ATG12 is a ubiquitin-like autophagy protein, here from the fungus Sclerotinia sclerotiorum. Its site comprised a strand, the loops on either side and a neighbouring helix, with basic side chains around a hydrophobic patch. The binder was an antibody Fv, numbered sequentially along each chain.

Target sequence: MTSSLLLTNLPHDSSSALEHAFSFPTAKITVRFQPIGSAPILQRPVSKISSSQQRFETVVAYLRRVLKLDRKGGEGDSVFLYVNSCFAPALDEVVGNLHRCFKDSKDQLIVTYSMTPAFG

Starting design: VH: EVQLVQSGAEVKKPGSSVKVSCKASGYTFTDYDISWVRQAPGQGLEWMGEIDPLLGSTYYAQKFQGRVTITADESTSTAYMELSSLRSEDTAVYYCARTREGYSDGIDYWGQGTLVTVSS VL: NFMLTQPHSVSESPGKTVTISCTRSSGSIGSNFVQWYQQRPGSAPTTVIYRNTERPSGVPDRFSGSIDSSSNSASLTISGLKTEDEADYYCQSFDSDTSGWVFGGGTKLTVL

This is the structural model for those sequences.
């Protein structure tokens, strides 16, 4: 979170101002999943996340669920997620902040995924 | 032992709303989507919409967009479908059904159905 | 948006084989898996085929599913017909453009 100092100094209306400063234009966050290489194609590549406060780890958990990667213990079932072409977000990143920073012209956060490390 | 238990039959007047519940048991609620499918008397199956309880993403058939709201309460493992501005042609049996998005296998479990009758 | 078209009804004698078609109106039938559901009168539907050809546990092997790219259709084939197979049958597939499910119009199977 690059905006950690934003609005922390507001005096007696800080709760309302903080909500306004961290509010997002939309209540829902649109994510588009795109496979890299041999990664399986999703039948539903676009998801509308109901809360901008979701952590990236929930996005990872969702993708693993729909790809059925946790079914057999998971030791060979790695998936690697990226935004902005090559940035691998930390699991605790807030999805609303990722969307604000990296959304495309269609208001979508593009999340690419690979079964092997793709960049580096 | 997967079960989807729906609320009881309802008789409604035109212009009102109905909210049908679907209590899930026997599995981890956030691991699967819940779809809503209706069937008018003597007619076929009609998909209304779906919720992913993990991300909170909702998807609606165009025919019902604006009249249907699908929600889920993770703490009670219960999905809800609310249909507003009821008309006589909304008389149908309403089913909730468990599905899996992405690598979809379609529906694997159905609720028992809820008859909603819309009459003056 | 695509539609799935099924014959309204089919009939056949016990012991014979029946095939129920499911034709996709636009885009390829192979783009998304096809499921088949059986619905007996007064009951909720049950799955007899998923992922084009797979049978859930407990569904007899006389039920089979197939895809035909040339006719852009799926088929449910029931061999060795029994009177208990008399039901309505629905195909279903996913529409990636709308992110929604599509059901066929349904087929009433009569076993005479």

All structures were computed, and every verdict on binding was a prediction drawn from a modelled interface rather than a measurement.

At the start, heavy-chain Asp33, Glu50 and Asp52 formed a salt-bridge network with target Arg44 and Arg65, while heavy-chain Asp105 paired with target Lys68. Heavy-chain Leu54 and Leu55 covered the patch around target Tyr62, and light-chain Phe94 lay against target Gln43 and Arg44.

## Mutant 1

Heavy-chain Asp52Met/Leu55Met with light-chain Ser96His underperformed the starting design in silico. Heavy-chain Met52 kept target Tyr62 and reached Arg44, but could not form the aspartate's salt bridge to Arg65. Heavy-chain Met55 retained the backbone bonds to target Ser50, yet both it and its neighbour Leu54 lost contact with target Thr58. Light-chain position 96 only grazed target Gln43 either way. Poorer coverage of the helix may have mattered, but no single swap could be blamed.

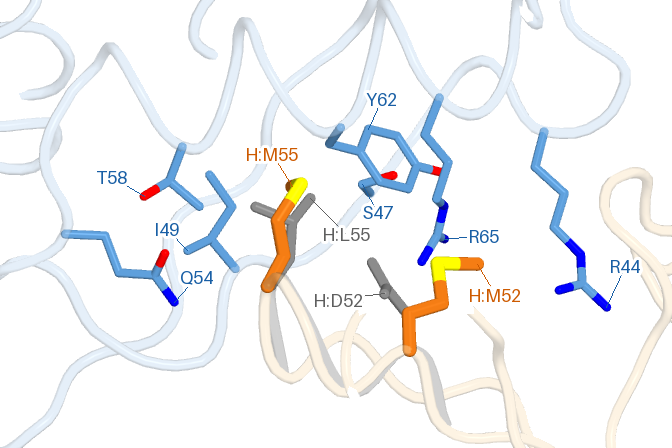
Heavy-chain Asp52Met/Leu55Met, with old side chains in gray, new ones in orange and target residues, including Arg44, Thr58, Tyr62 and Arg65, in blue. Throughout, dashed lines are the polar contacts of just the one model drawn; the text follows the consensus of the predictions, so the two can differ.

## Mutant 2

Heavy-chain Tyr103Pro was predicted to be neutral. In CDR-H3, the tyrosine had only brushed target Val66, whereas proline rested against Gln43 and Arg44. This new contact brought no net advantage, and the starting design was retained.

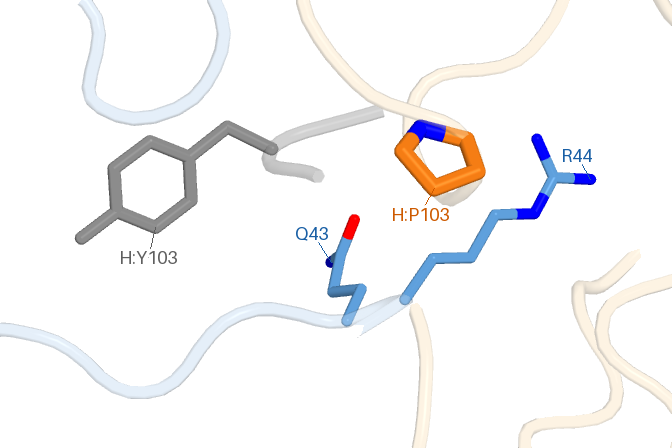
Heavy-chain Tyr103Pro beside target Gln43 and Arg44, with the old binder superimposed on the new pose.

## Mutant 3

With heavy-chain Thr30Gln/Tyr32Ile/Glu101Met, predicted binding was essentially unchanged. Heavy-chain position 30 still bonded to target Arg65 through the backbone, which needs no particular side chain, and position 32 remained at the fringe. Heavy-chain Met101 gained packing against target Arg44, while light-chain Ser99 lost its own. The set was not kept.

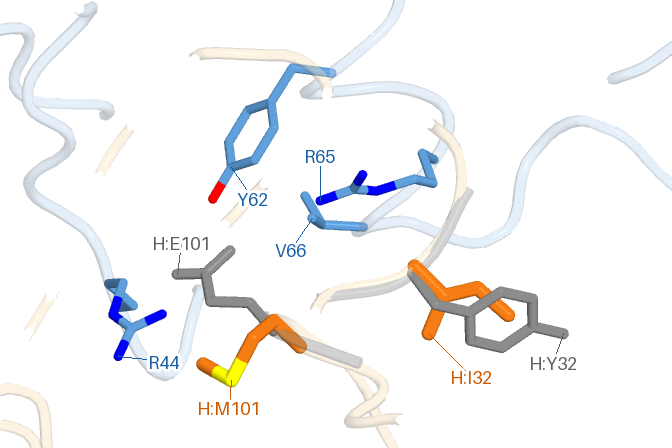
Heavy-chain Tyr32Ile/Glu101Met with target Arg44, Tyr62, Arg65 and Val66.

## Mutant 4

On its own, heavy-chain Glu101Met slightly outperformed the starting design in silico and became the best design so far. The glutamate had scarcely reached target Arg65 and formed no salt bridge, while methionine lay against target Arg44. Arginine offers a hydrocarbon stem as well as a charged tip, so a flexible nonpolar neighbour plausibly served better than an unpaired acid. The accompanying swaps in mutant 3 may have masked this small gain.

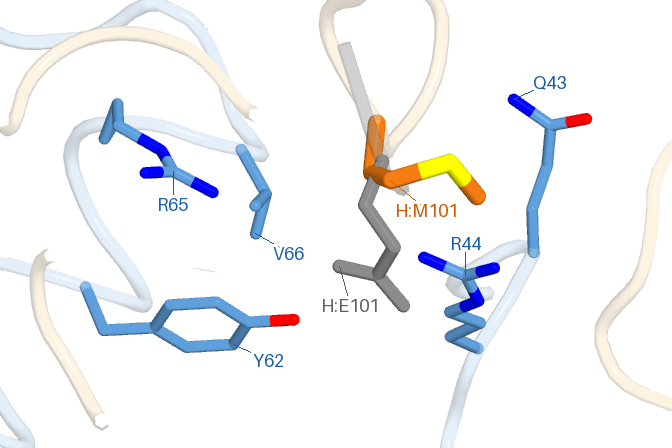
Heavy-chain Glu101Met among target Gln43, Arg44, Tyr62, Arg65 and Val66.

## Mutant 5

Heavy-chain Met101Ile left predicted binding about where it was. Isoleucine leaned on target Arg44 as methionine had, suggesting that nonpolar character mattered more here than exact shape. Methionine was carried forward.

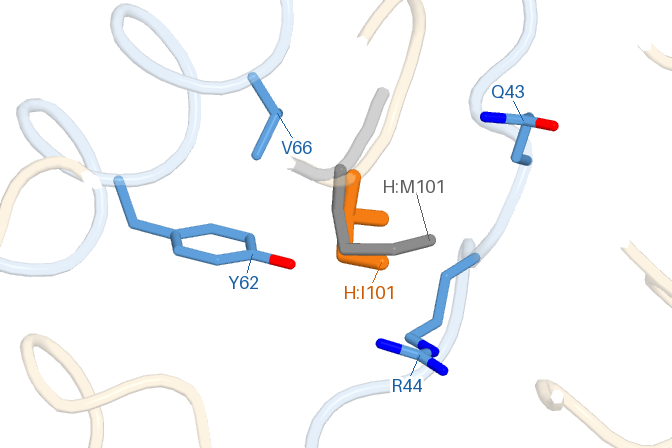
Heavy-chain Met101Ile with target Gln43, Arg44, Tyr62 and Val66.

## Mutant 6

Heavy-chain Gly102Asp/Tyr103Pro with light-chain Phe33Ser improved predicted binding, and all three swaps entered the best design so far. In the preceding best design, heavy-chain Gly102 had made a backbone hydrogen bond to target Gln43, and heavy-chain Tyr103 had engaged target Pro40 and Ile41. Now the aspartate lay against target Val66, and the proline made only glancing contacts. Heavy-chain Met101 moved from target Arg44 to Arg65, with both packing and a backbone hydrogen bond. Light-chain Ser33 made a backbone bond to target Gln43, where phenylalanine had lacked a stable contact.

These shifts suggested that CDR-H3 had settled differently against the helix. Proline alone had been neutral in the starting design, so any contribution from it probably depended on its neighbours.

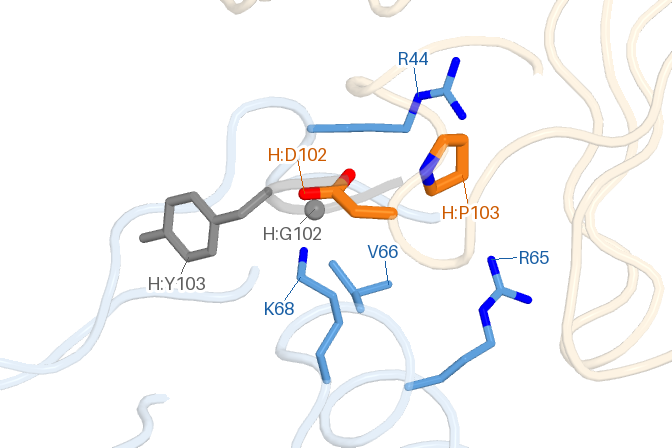
Heavy-chain Gly102Asp/Tyr103Pro with target Arg44, Arg65, Val66 and Lys68, the old binder overlaid on the new pose.

## Mutant 7

Light-chain Ser99Tyr was predicted to be deleterious. The tyrosine preserved serine's backbone bond to target Arg44 and added packing along Arg44, Pro45 and Val46. Elsewhere, however, heavy-chain Leu55 lost its backbone bonds to target Ser50, and heavy-chain Asp102 left target Val66. The bulky ring may have gained its local contacts by displacing the rest of the antibody.

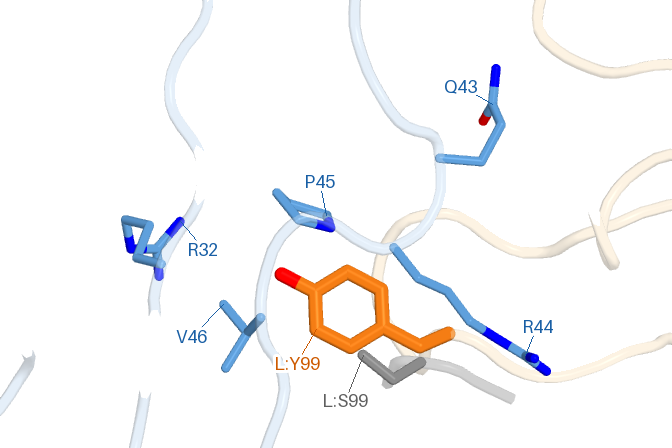
Light-chain Ser99Tyr with target Arg32, Gln43, Arg44, Pro45 and Val46.

## Mutant 8

In silico, light-chain Gly100Asp performed on a par with the best design so far. Glycine had been barely within reach of target Arg44, and aspartate found no lasting partner. Merely placing an acid near a basic site seemed insufficient, and glycine stayed.

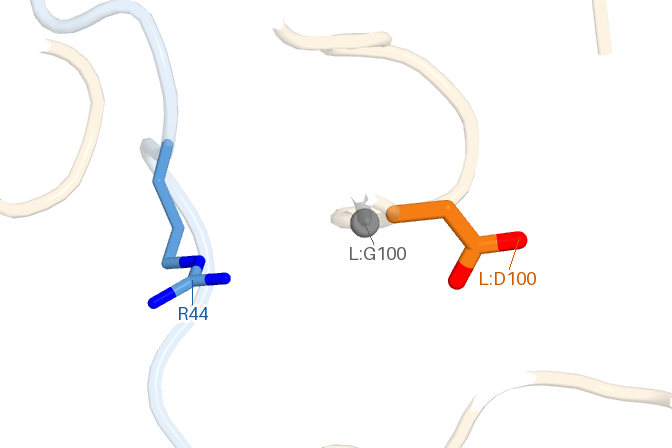
Light-chain Gly100Asp and target Arg44.

## Mutant 9

Predicted binding was also unchanged by light-chain Phe94Glu, which was not adopted. The ring's packing against target Gln43 and Arg44 gave way to a salt bridge with Arg44. Meanwhile, target Gln43 lost hydrogen bonds from heavy-chain Ser104 and light-chain Asn32 and Ser96. The new charge pair apparently just offset these losses.

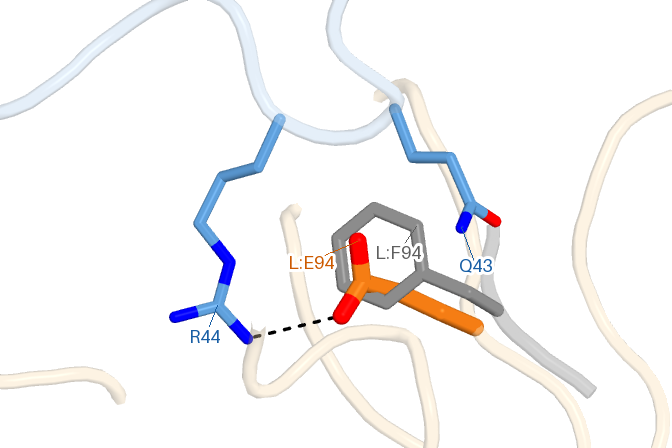
Light-chain Phe94Glu beside target Gln43 and Arg44.

## Mutant 10

Heavy-chain Leu55Ser/Met101Gln with light-chain Asn32Ser reduced predicted binding. Heavy-chain Ser55 still touched target Ile49 and bonded to Ser50, but lacked leucine's reach to Thr58 and Tyr62, which heavy-chain Leu54 also lost. Heavy-chain Gln101 stayed against target Arg65 without the backbone bond. Light-chain Ser32 hardly met target Gln43, which asparagine had held by packing and hydrogen bonding. Each swap removed something, so the cost could not be assigned to one.

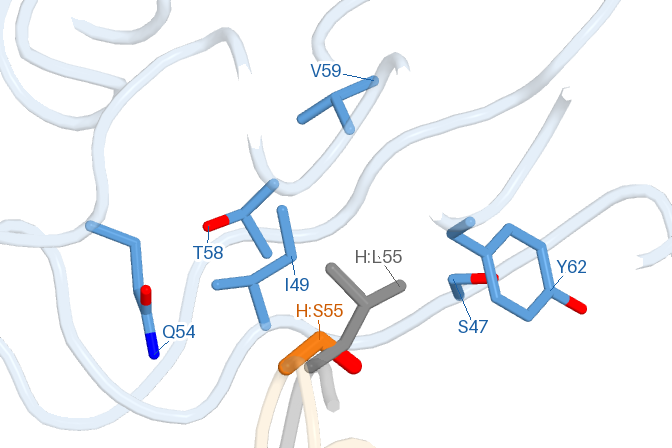
Heavy-chain Leu55Ser with target residues including Ile49, Thr58 and Tyr62.

## Mutant 11

The heavy-chain swap Asp105Asn was predicted to be neutral and was set aside. Removing the charge exchanged a salt bridge with target Lys68 for a hydrogen bond to Gln43, and further hydrogen bonds appeared in CDR-H1 and CDR-H2. That salt bridge therefore seemed replaceable.

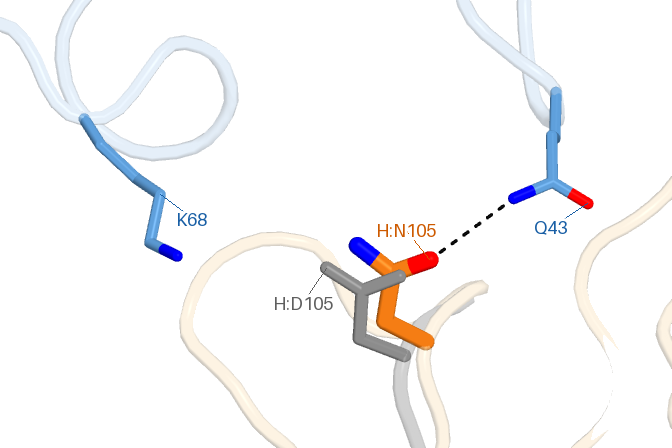
Heavy-chain Asp105Asn with target Gln43 and Lys68.

## Mutant 12

Light-chain Asn32Gln underperformed the best design so far in silico. Glutamine still lay against target Gln43 but lost asparagine's hydrogen bond, and light-chain Ser96 lost its bond to the same residue's backbone. Hydrogen bonds depend on distance and angle, so the extra methylene probably put the amide out of position. Serine had missed this bond too in mutant 10, pointing to asparagine's length as the best fit of the three.

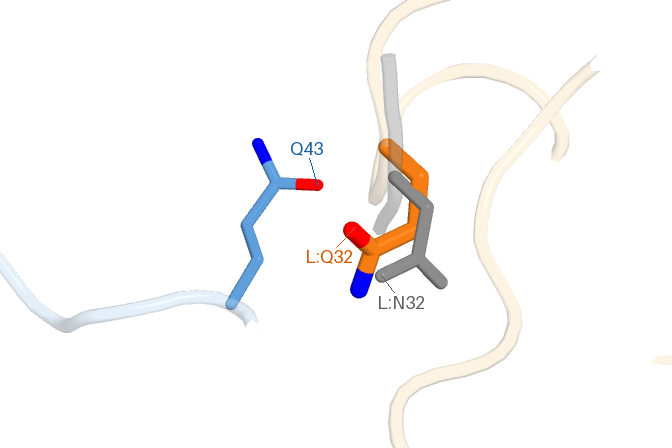
Light-chain Asn32Gln beside target Gln43.

## Mutant 13

The light-chain reversion Ser33Phe made no appreciable difference to predicted binding. The backbone bond to target Gln43 persisted with either side chain. This implied that the gain in mutant 6 came mainly from the heavy-chain pair, although serine remained in the design.

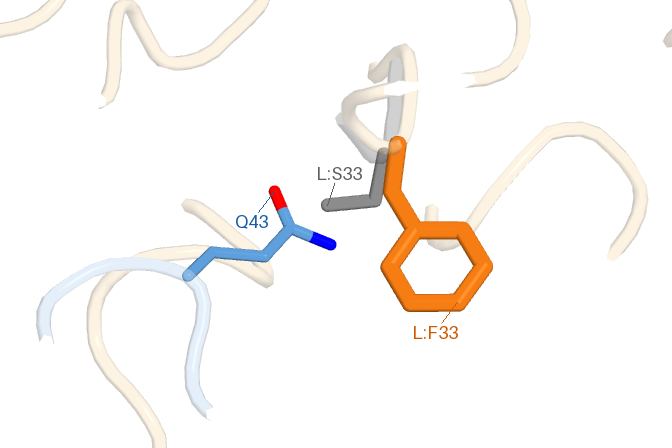
Light-chain Ser33Phe and target Gln43.

## Mutant 14

Predicted binding fell with heavy-chain Pro103Ile. Isoleucine packed against target Gln43 and Arg44, where proline had only skimmed the surface. However, heavy-chain Met101 lost its hold on target Arg65, and heavy-chain Asp31 lost its backbone bond to that arginine. Because proline's ring restricts the backbone, its value probably lay in shaping this version of the loop and positioning its neighbours.

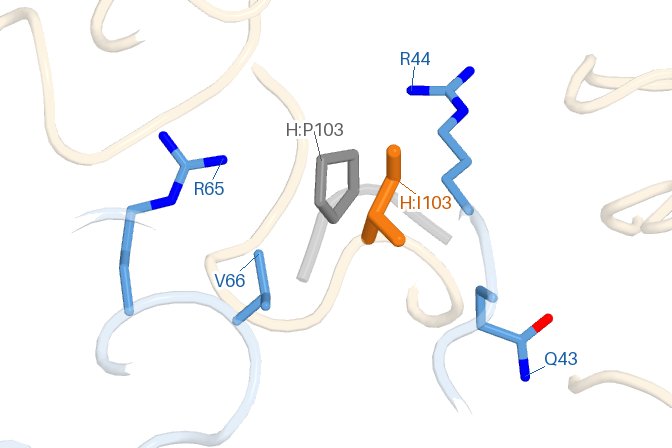
Heavy-chain Pro103Ile with target Gln43, Arg44, Arg65 and Val66.

## Mutant 15

Heavy-chain Asp52Ile was predicted to be slightly beneficial and was kept. Isoleucine maintained contact with target Tyr62 while giving up the salt bridge to Arg65. Heavy-chain Asp33 also lost its salt bridges, but heavy-chain Asp31 now paired with target Arg65, and CDR-H2 gained contacts with target Lys48 and Ser50. A nonpolar side chain may have suited the aromatic ring better, provided another acid served the arginine. In hindsight, losing this charge was unlikely to explain mutant 1 by itself.

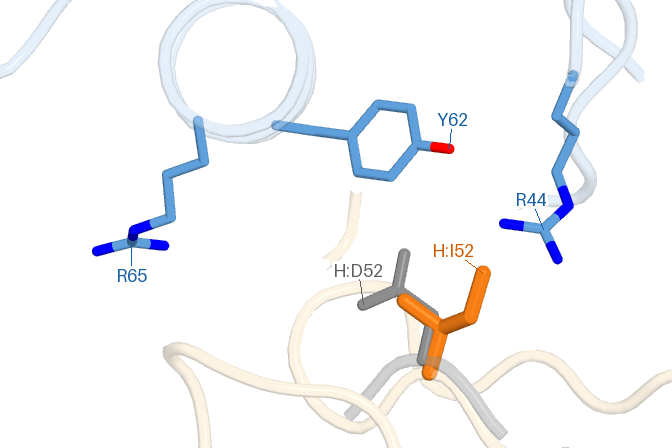
Heavy-chain Asp52Ile with target Arg44, Tyr62 and Arg65.

## The resulting design

Mutant 15 was the overall best and far outperformed the starting design in silico, with a confidently modelled interface. It carried heavy-chain Asp52Ile/Glu101Met/Gly102Asp/Tyr103Pro and light-chain Phe33Ser.

Final design: VH: EVQLVQSGAEVKKPGSSVKVSCKASGYTFTDYDISWVRQAPGQGLEWMGEIIPLLGSTYYAQKFQGRVTITADESTSTAYMELSSLRSEDTAVYYCARTRMDPSDGIDYWGQGTLVTVSS VL: NFMLTQPHSVSESPGKTVTISCTRSSGSIGSNSVQWYQQRPGSAPTTVIYRNTERPSGVPDRFSGSIDSSSNSASLTISGLKTEDEADYYCQSFDSDTSGWVFGGGTKLTVL

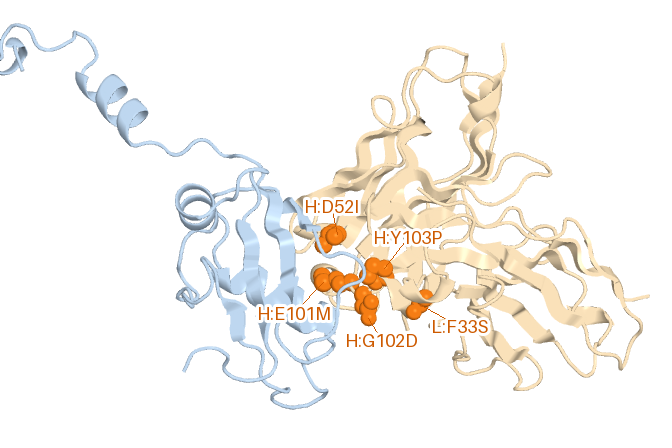
The whole final complex, with the target in pale blue, the binder in pale orange and side chains that differ from the start as orange spheres.

The predictions favored nonpolar side chains around target Tyr62, supplied by heavy-chain Ile52, Leu54, Leu55 and Met101, with CDR-H2 backbone bonds to target Ser50 alongside. Acids ringed this patch: heavy-chain Asp31 met target Arg65, heavy-chain Glu50 met target Arg44, and heavy-chain Asp102 and the replaceable Asp105 met target Lys68. Proline was preferred to isoleucine at heavy-chain 103, and asparagine to glutamine at light-chain 32, facing target Gln43. Light-chain 94 accepted either a ring or an acid beside target Arg44.

The predictions argued against a bulky ring at light-chain 99 and, less certainly, against replacing heavy-chain Leu55, while an acid without a partner offered nothing. Above all, they disfavored extra local packing that came at the expense of the hold on target Ser50 or Arg65.